# Shaping a nanobody against an Emticicia HPt domain protein

The target was an HPt domain-containing protein from Emticicia, and the sequence used may be a single domain of it. Its binding site was a mostly helical surface that mixed hydrophobic and acidic side chains.

Target sequence: MFETHQFNTILDKEFLLENYDTLEYLLEVFGDFLALMPEEVEEIKAAQAENDKDKVVRKIHAISSAVGFVGGIDLSDRMKKFEVKAKNDPDFDIANEESQAIVNEIDAFIGIIQQEYNQLS

Starting nanobody (118 residues): EVQLVESGGGLVQAGGSLRLSCAASGFDFRFYVMGWYRQAPGKQRVVVASIRVIGSTDYPDSVKGRFTISRDNAKNTVYLQMNSLKPEDTAVYYCAKSRFGGRPPDHWGQGTQVTVSS

Predicted complex (target, then binder):
Amino acid sequence: MFETHQFNTILDKEFLLENYDTLEYLLEVFGDFLALMPEEVEEIKAAQAENDKDKVVRKIHAISSAVGFVGGIDLSDRMKKFEVKAKNDPDFDIANEESQAIVNEIDAFIGIIQQEYNQLS
Amino acid sequence: EVQLVESGGGLVQAGGSLRLSCAASGFDFRFYVMGWYRQAPGKQRVVVASIRVIGSTDYPDSVKGRFTISRDNAKNTVYLQMNSLKPEDTAVYYCAKSRFGGRPPDHWGQGTQVTVSS
């Protein structure tokens, strides 16, 4: 049942099944993610509005690990690349289209994890 | 570099109390499950307390009601309050961090000795 669940295609099913051996464990992992991530995204948006690049980068770094833990491997990798780009360019604009797009994508990802959590509960 | 540094161990008489601390650095503390483990001489390292990112706690029956884990995310510190100590609680106590779900630990402290005399 858990092994035959049709996860959203943005999640790495192989990673999830290899790392989490029971449904109870997976639901604890998703539950921890869902408890923390909405506030983290709002803090990123607030930091963008304050033009605080260092804070945005620190939060993206921390959130990318959490996204990976719940099977968002591709998004996690793209967040890490964004972090490196923003750090290495002193003129990087944290309110640019790329920065807005990555934050919106994280927000949408939280919704996908919530849907998965609801379906598996 | 991930560091977990335990303190607060020592010698205490049976029935006494100790409070252990673990100072954490090198990672975003809020996103990790924290735990205390202990290892008596010649025994396997075993969990004695865990605390999830949302603050819920879990204990084995051997220490339930006597031990309390807590965390202070502002100080990046996890604590173990140990009350009604018994000689069988004598061990090296280790702080550990784990990803979401709490299994298995991915990093350990160096440990702090707790010795409970009769």

Residues are numbered sequentially along each chain, without an antibody scheme. All structures and binding outcomes were computed, and none has experimental support.

At the start, binder Phe31 in CDR1 lay against target Leu36, Met37, Glu40, Ala62 and Ile63. Binder Phe100 in CDR3 rested among target Val29, Asp32, Phe33, Leu36, Ala66 and Phe69. Binder Arg30 and Arg52 formed salt bridges with target Glu40 and Asp32, respectively. Each mutant was built from the best design so far, the incumbent, and compared with it.

## Phe100Ser, Gly101Tyr and Arg103Val

Swapped into the incumbent, Phe100Ser, Gly101Tyr and Arg103Val severely impaired predicted binding. This CDR3 stretch had supplied the Phe100 ring and backbone hydrogen bonds with target Asp32 and Tyr25. The mutant had no reliable pose, and no single swap could be blamed.

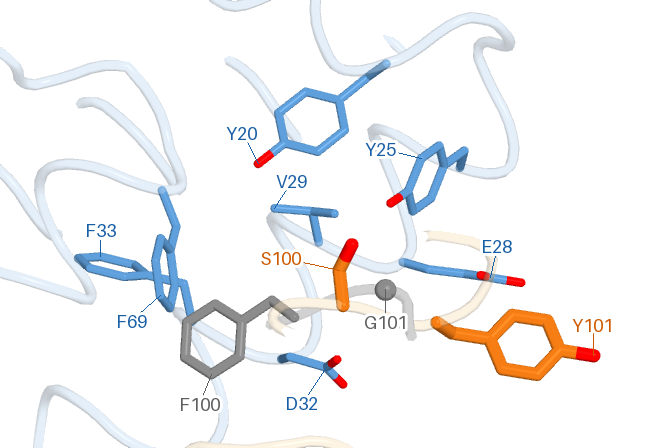
Phe100Ser and Gly101Tyr are laid onto the earlier pose, with old side chains gray, new ones orange and target residues, including Val29, Asp32 and Phe69, blue. In every panel, a dashed line is a polar contact in that particular model; the discussion ignores those that don't recur across predictions.

## Tyr32Phe

For Tyr32Phe in CDR1, the computed verdict was neutral, and the incumbent stayed. Tyrosine had leaned on target Phe69, whereas phenylalanine made no lasting contact, suggesting that this packing was dispensable.

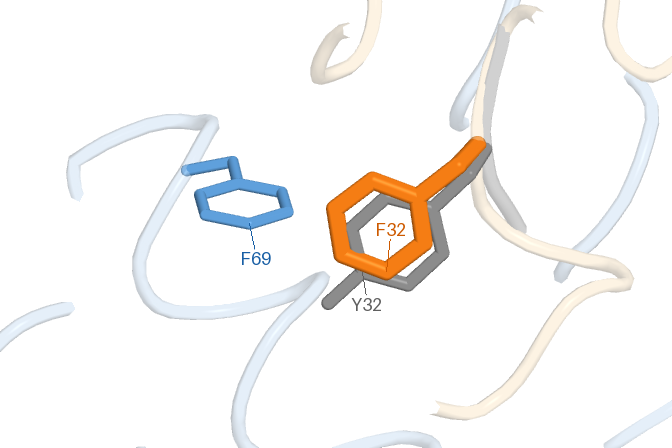
Tyr32Phe is shown with target Phe69.

## Gly102Tyr

With Gly102Tyr, the modelled complex seemed about as tightly bound, and glycine was retained. Both residues only grazed target Tyr25 from CDR3, so the added ring found little to grip. Elsewhere, binder Asp28 lost contact with target Ala62.

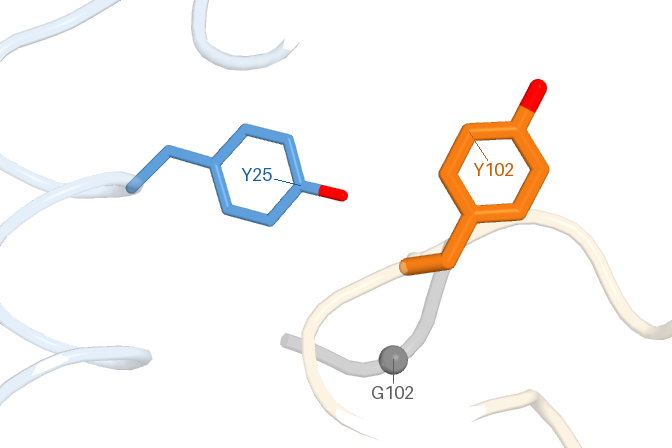
Gly102Tyr appears beside target Tyr25, with the old binder laid onto the new pose.

## Arg103Leu

The Arg103Leu swap reduced predicted affinity. Arginine had rested against target Tyr25 and shared a backbone hydrogen bond with it, while the mutant could not be placed with confidence. A purely hydrophobic side chain may have suited this CDR3 position poorly.

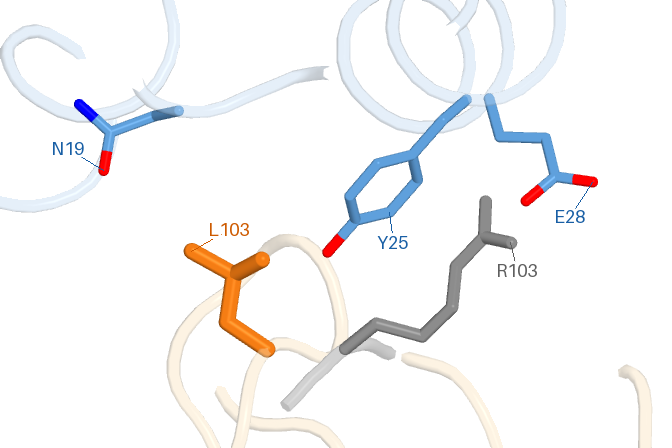
Arg103Leu is shown with target Asn19, Tyr25 and Glu28.

## Phe100Arg

Introduced alone, Phe100Arg severely impaired predicted binding and left no dependable pose. Phenylalanine had covered a largely nonpolar patch around target Val29, Phe33 and Phe69, where burying a charge was probably costly.

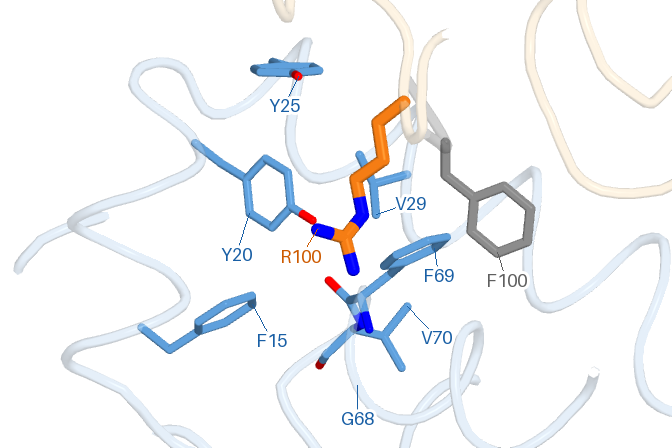
Phe100Arg is laid onto the earlier pose near target Tyr25, Val29 and Phe69.

## Gly102Phe, Arg103Glu and Pro104Leu

For Gly102Phe, Arg103Glu and Pro104Leu together, the computed verdict was a loss. Binder Arg103 had engaged target Tyr25, which its two neighbours only brushed. Without a trustworthy pose for the mutant, the cause remained unresolved.

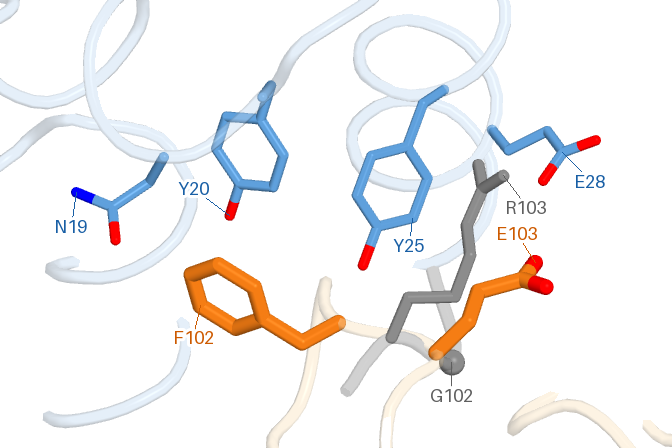
Arg103Glu and Gly102Phe appear with target Asn19, Tyr20, Tyr25 and Glu28.

## Tyr32His

With Tyr32His, the modelled complex seemed far more tightly bound, and this mutant became the incumbent. Histidine gave up tyrosine's packing against target Phe69 and found no steady partner, so the contacts did not explain the gain.

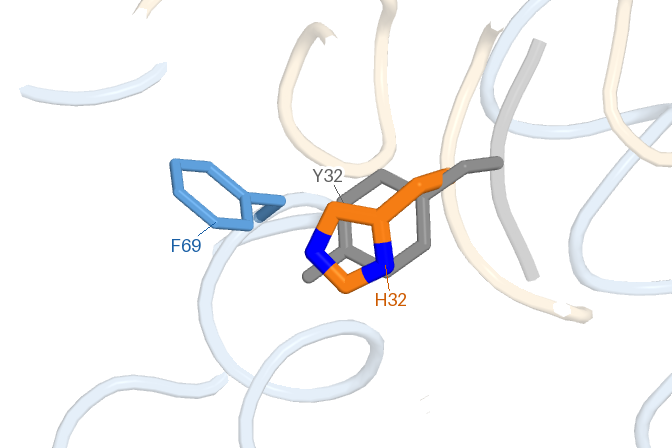
Tyr32His is shown with target Phe69.

## Arg103Asn

The Arg103Asn swap was about neutral for predicted affinity and was not kept. Arginine's packing and backbone hydrogen bond with target Tyr25 dwindled to a light touch, suggesting that neither was essential in this incumbent.

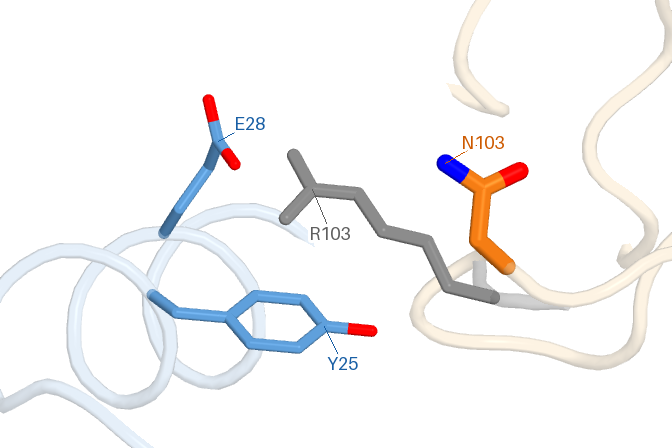
Arg103Asn is shown with target Tyr25 and Glu28.

## Arg103Tyr

Placed in the same incumbent, Arg103Tyr left predicted binding essentially unaltered and was set aside. Tyrosine also merely skimmed target Tyr25. Both tolerated replacements had polar groups that leucine lacked, although leucine had been tried in an earlier design.

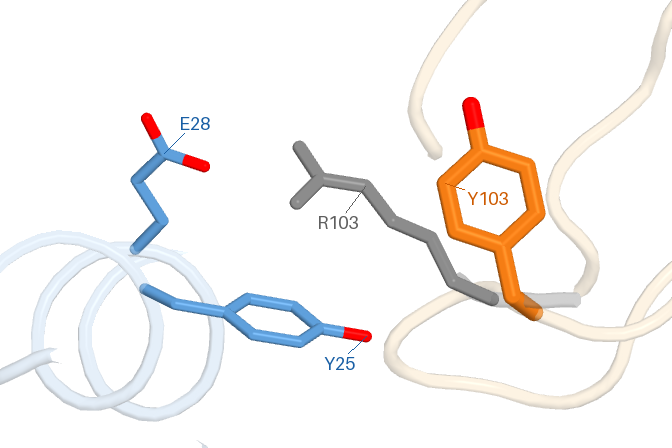
Arg103Tyr appears beside target Tyr25 and Glu28.

## Arg99Asp

For Arg99Asp in CDR3, the computed verdict was a large gain, giving a new incumbent. Aspartate kept the packing against target Phe69 but lost the hydrogen bond to target Asn19. Binder Arg103 took over that bond and now lay against target Asn19 and Phe69 instead of Tyr25. Replacing one of two nearby positive charges with a negative one may have helped the loop settle.

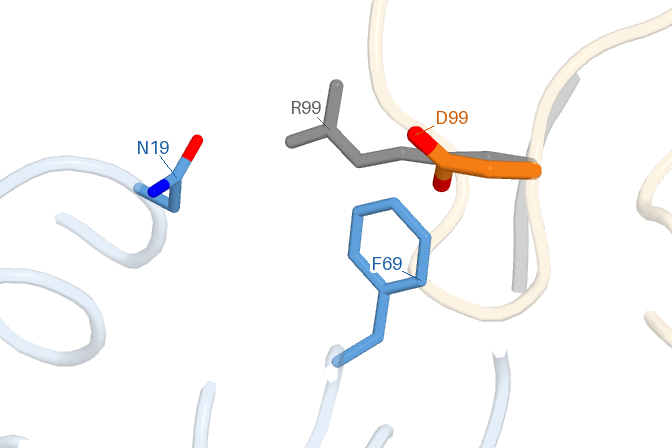
Arg99Asp is shown with target Asn19 and Phe69.

## Arg30Lys

With Arg30Lys in CDR1, the modelled complex seemed about as tightly bound, and the incumbent stood. Lysine preserved the salt bridge to target Glu40. It also avoided arginine's close approach to the like-charged target Lys59, with no evident benefit.

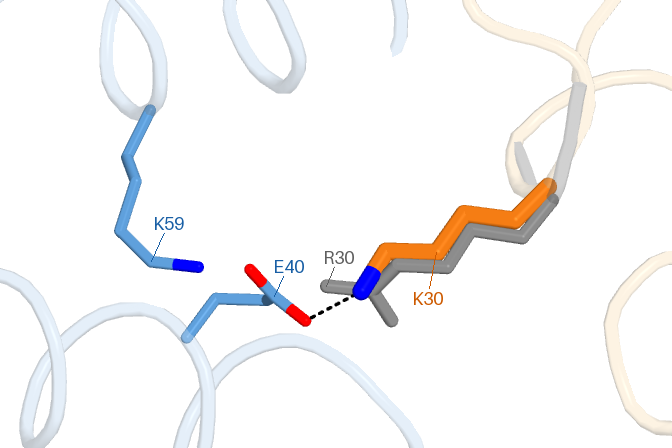
Arg30Lys is shown with target Glu40 and Lys59.

## His32Phe

The His32Phe swap reduced predicted affinity. Neither residue held a steady contact with the target. Since histidine had now outperformed both tyrosine and phenylalanine, its smaller, polar ring may have acted indirectly, perhaps through loop shape.

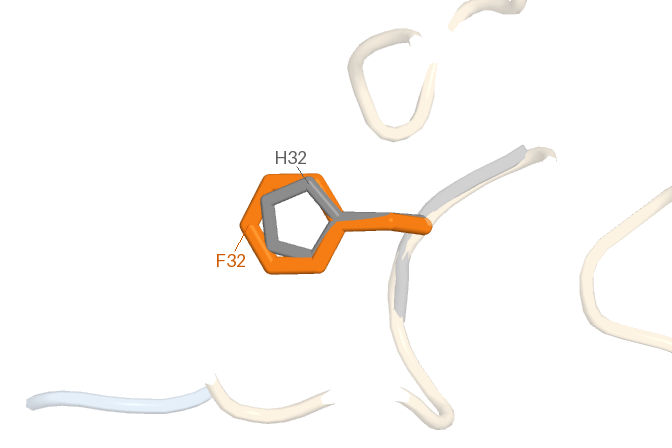
His32Phe is shown with no target residue near enough to draw.

## Phe31Lys

Swapped into the incumbent, Phe31Lys severely impaired predicted binding, and no credible pose emerged. Lysine probably could not replace a flat hydrophobic ring against target Leu36, Met37, Ala62 and Ile63, even with the acidic Glu40 nearby.

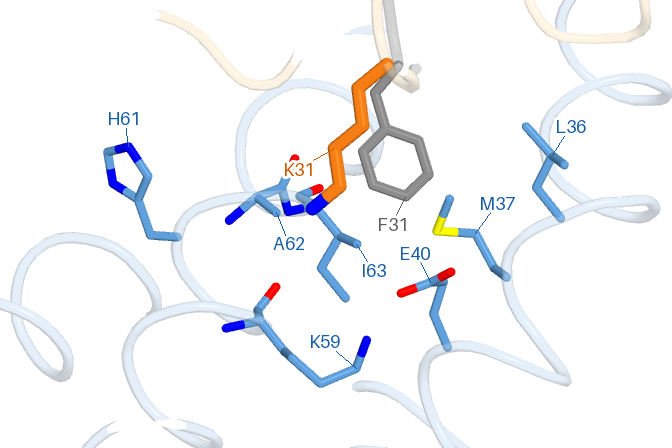
Phe31Lys is laid onto the earlier pose near target Leu36, Met37, Glu40 and Ile63.

## Arg52Lys

For Arg52Lys in CDR2, the computed verdict was a large loss. Arginine by then formed salt bridges with target Glu28 and Asp32, and lysine kept both, so the contacts offered no explanation. Arginine's broad, flat guanidinium group may have mattered beyond its charge.

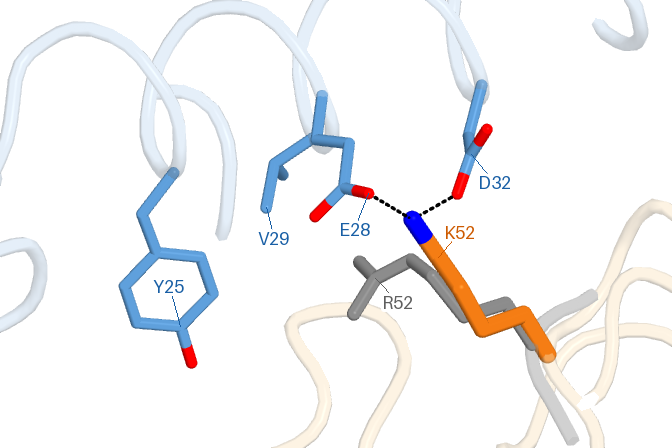
Arg52Lys appears with target Tyr25, Glu28, Val29 and Asp32.

## Arg30Tyr, Phe31Lys and Arg103Ile

With Arg30Tyr, Phe31Lys and Arg103Ile, the modelled complex seemed far more loosely bound, and its pose was uncertain. The swaps removed the charge paired with target Glu40, the ring against target Leu36 and Ile63, and the arginine bonded to target Asn19. Phe31Lys had been very damaging alone and could have sufficed here.

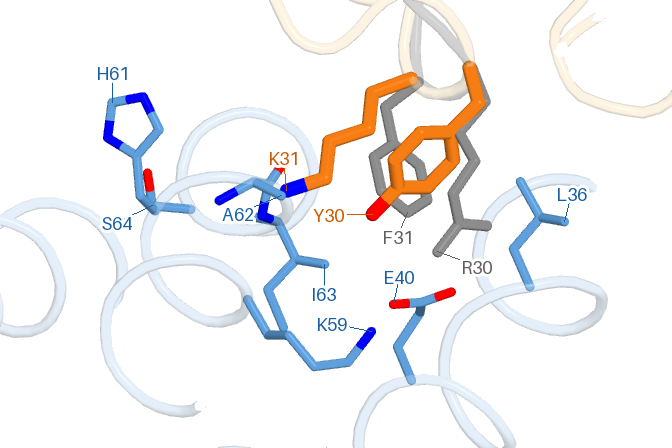
Phe31Lys and Arg30Tyr are laid onto the earlier pose near target Leu36, Glu40, Lys59 and Ile63.

## Arg30Lys, Val53Pro and Arg103Asn

Together, Arg30Lys, Val53Pro and Arg103Asn enhanced predicted affinity, and all three entered the incumbent. Lysine kept the bridge to target Glu40. Proline in CDR2 only grazed target Asp32 and Leu36, where valine had packed, and asparagine only brushed target Asn19 and Phe69.

Meanwhile, binder Arg52 gained a hydrogen bond to target Tyr25 and packing against Tyr25 and Val29. Proline restricts the backbone and may have repositioned its neighbour. The other two swaps had each been neutral earlier, but proline was never tried alone, so the credit belonged to the combination.

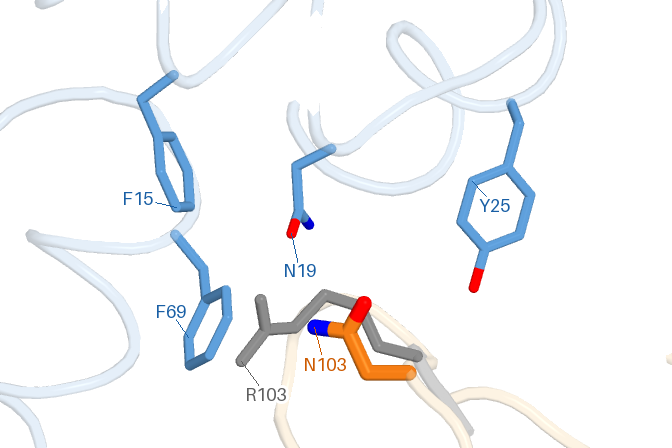
Arg103Asn is shown with target Phe15, Asn19, Tyr25 and Phe69.

## Asp99Glu, Phe100Leu and Gly102Arg

Introduced together, Asp99Glu, Phe100Leu and Gly102Arg severely impaired predicted binding. Glutamate still met target Phe69, and arginine skimmed target Asn19 and Tyr25. Leucine reached only target Ala66, whereas phenylalanine had also covered Val29, Asp32, Phe33 and Phe69. Binder Arg52 shifted from target Tyr25 and Val29 to Glu28. The shrunken hydrophobic contact was a plausible cause, though it was not isolated.

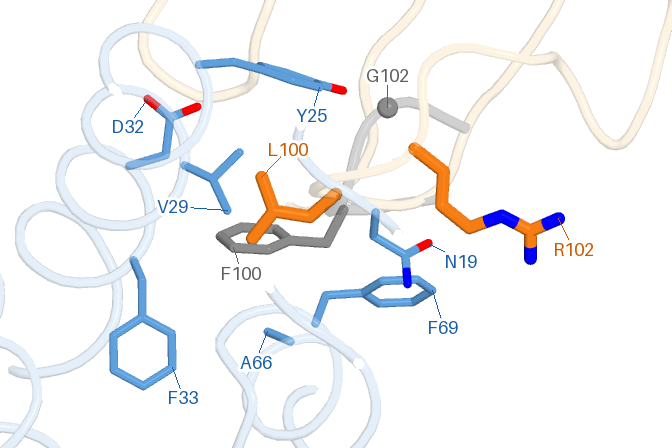
Phe100Leu and Gly102Arg appear with target residues including Tyr25, Phe33, Ala66 and Phe69.

## Arg52Ile

For Arg52Ile, the computed verdict was a large loss, with no reliable pose. Arginine had lain along target Tyr25, Val29 and Asp32, hydrogen bonding to the first and forming a salt bridge with the last. Short, nonpolar isoleucine could supply neither polar interaction.

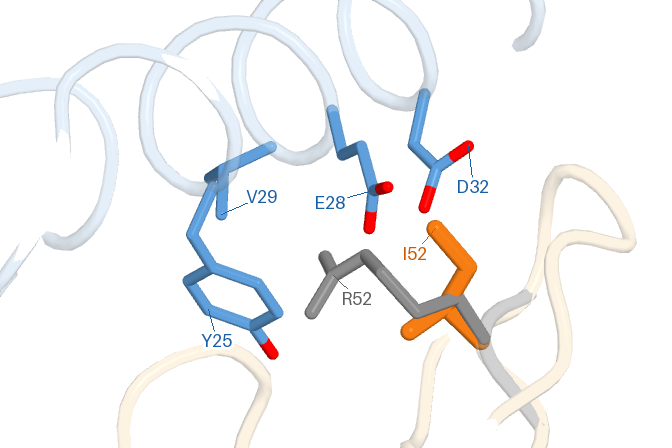
Arg52Ile is laid onto the earlier pose near target Tyr25, Glu28, Val29 and Asp32.

## Ser56Gly

With Ser56Gly in CDR2, the modelled complex seemed about as tightly bound, and serine stayed. Glycine lost the hydrogen bond to target Glu28, which apparently contributed little, perhaps because water could satisfy the same groups.

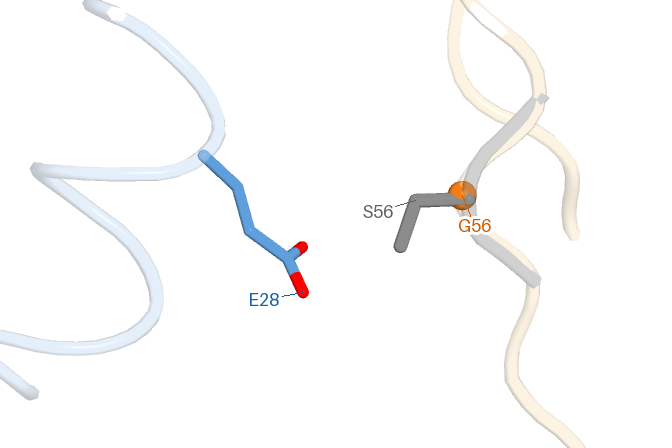
Ser56Gly is shown with target Glu28.

## The final design and what the target favored

The best design carried Arg30Lys, Tyr32His, Val53Pro, Arg99Asp and Arg103Asn. It was predicted to bind far better than the starting nanobody, with a confidently modelled interface.

Final sequence: EVQLVESGGGLVQAGGSLRLSCAASGFDFKFHVMGWYRQAPGKQRVVVASIRPIGSTDYPDSVKGRFTISRDNAKNTVYLQMNSLKPEDTAVYYCAKSDFGGNPPDHWGQGTQVTVSS

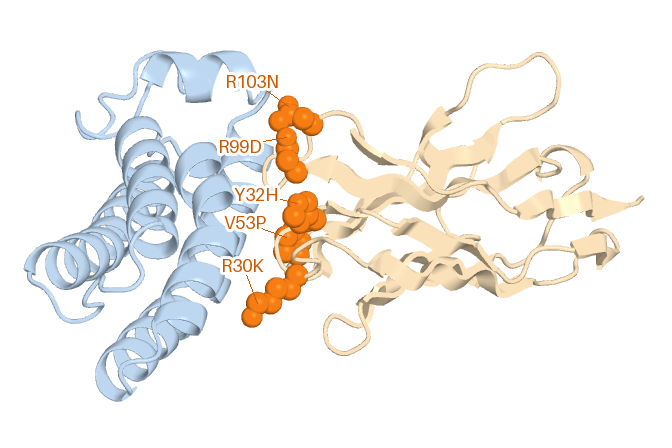
The whole final complex is shown with the target pale blue, the binder pale orange and side chains that differ from the start as orange spheres.

The predictions favored an interface carried by three binder residues. Phe31 and Phe100 laid aromatic rings on the target's hydrophobic patches, while Arg52 combined a salt bridge to target Asp32 with contacts to Tyr25 and Val29. Around them, the models preferred histidine at binder position 32 and aspartate over arginine at 99, and accepted either lysine or arginine at 30, opposite target Glu40. Binder Pro53 was favored in company with Lys30 and Asn103.

The predictions argued against putting a positive charge in place of either key phenylalanine, and against replacing binder Arg52, even with lysine. Binder positions 56 and 102 tolerated the single swaps tried, while 103 accepted asparagine or tyrosine but fared worse with leucine.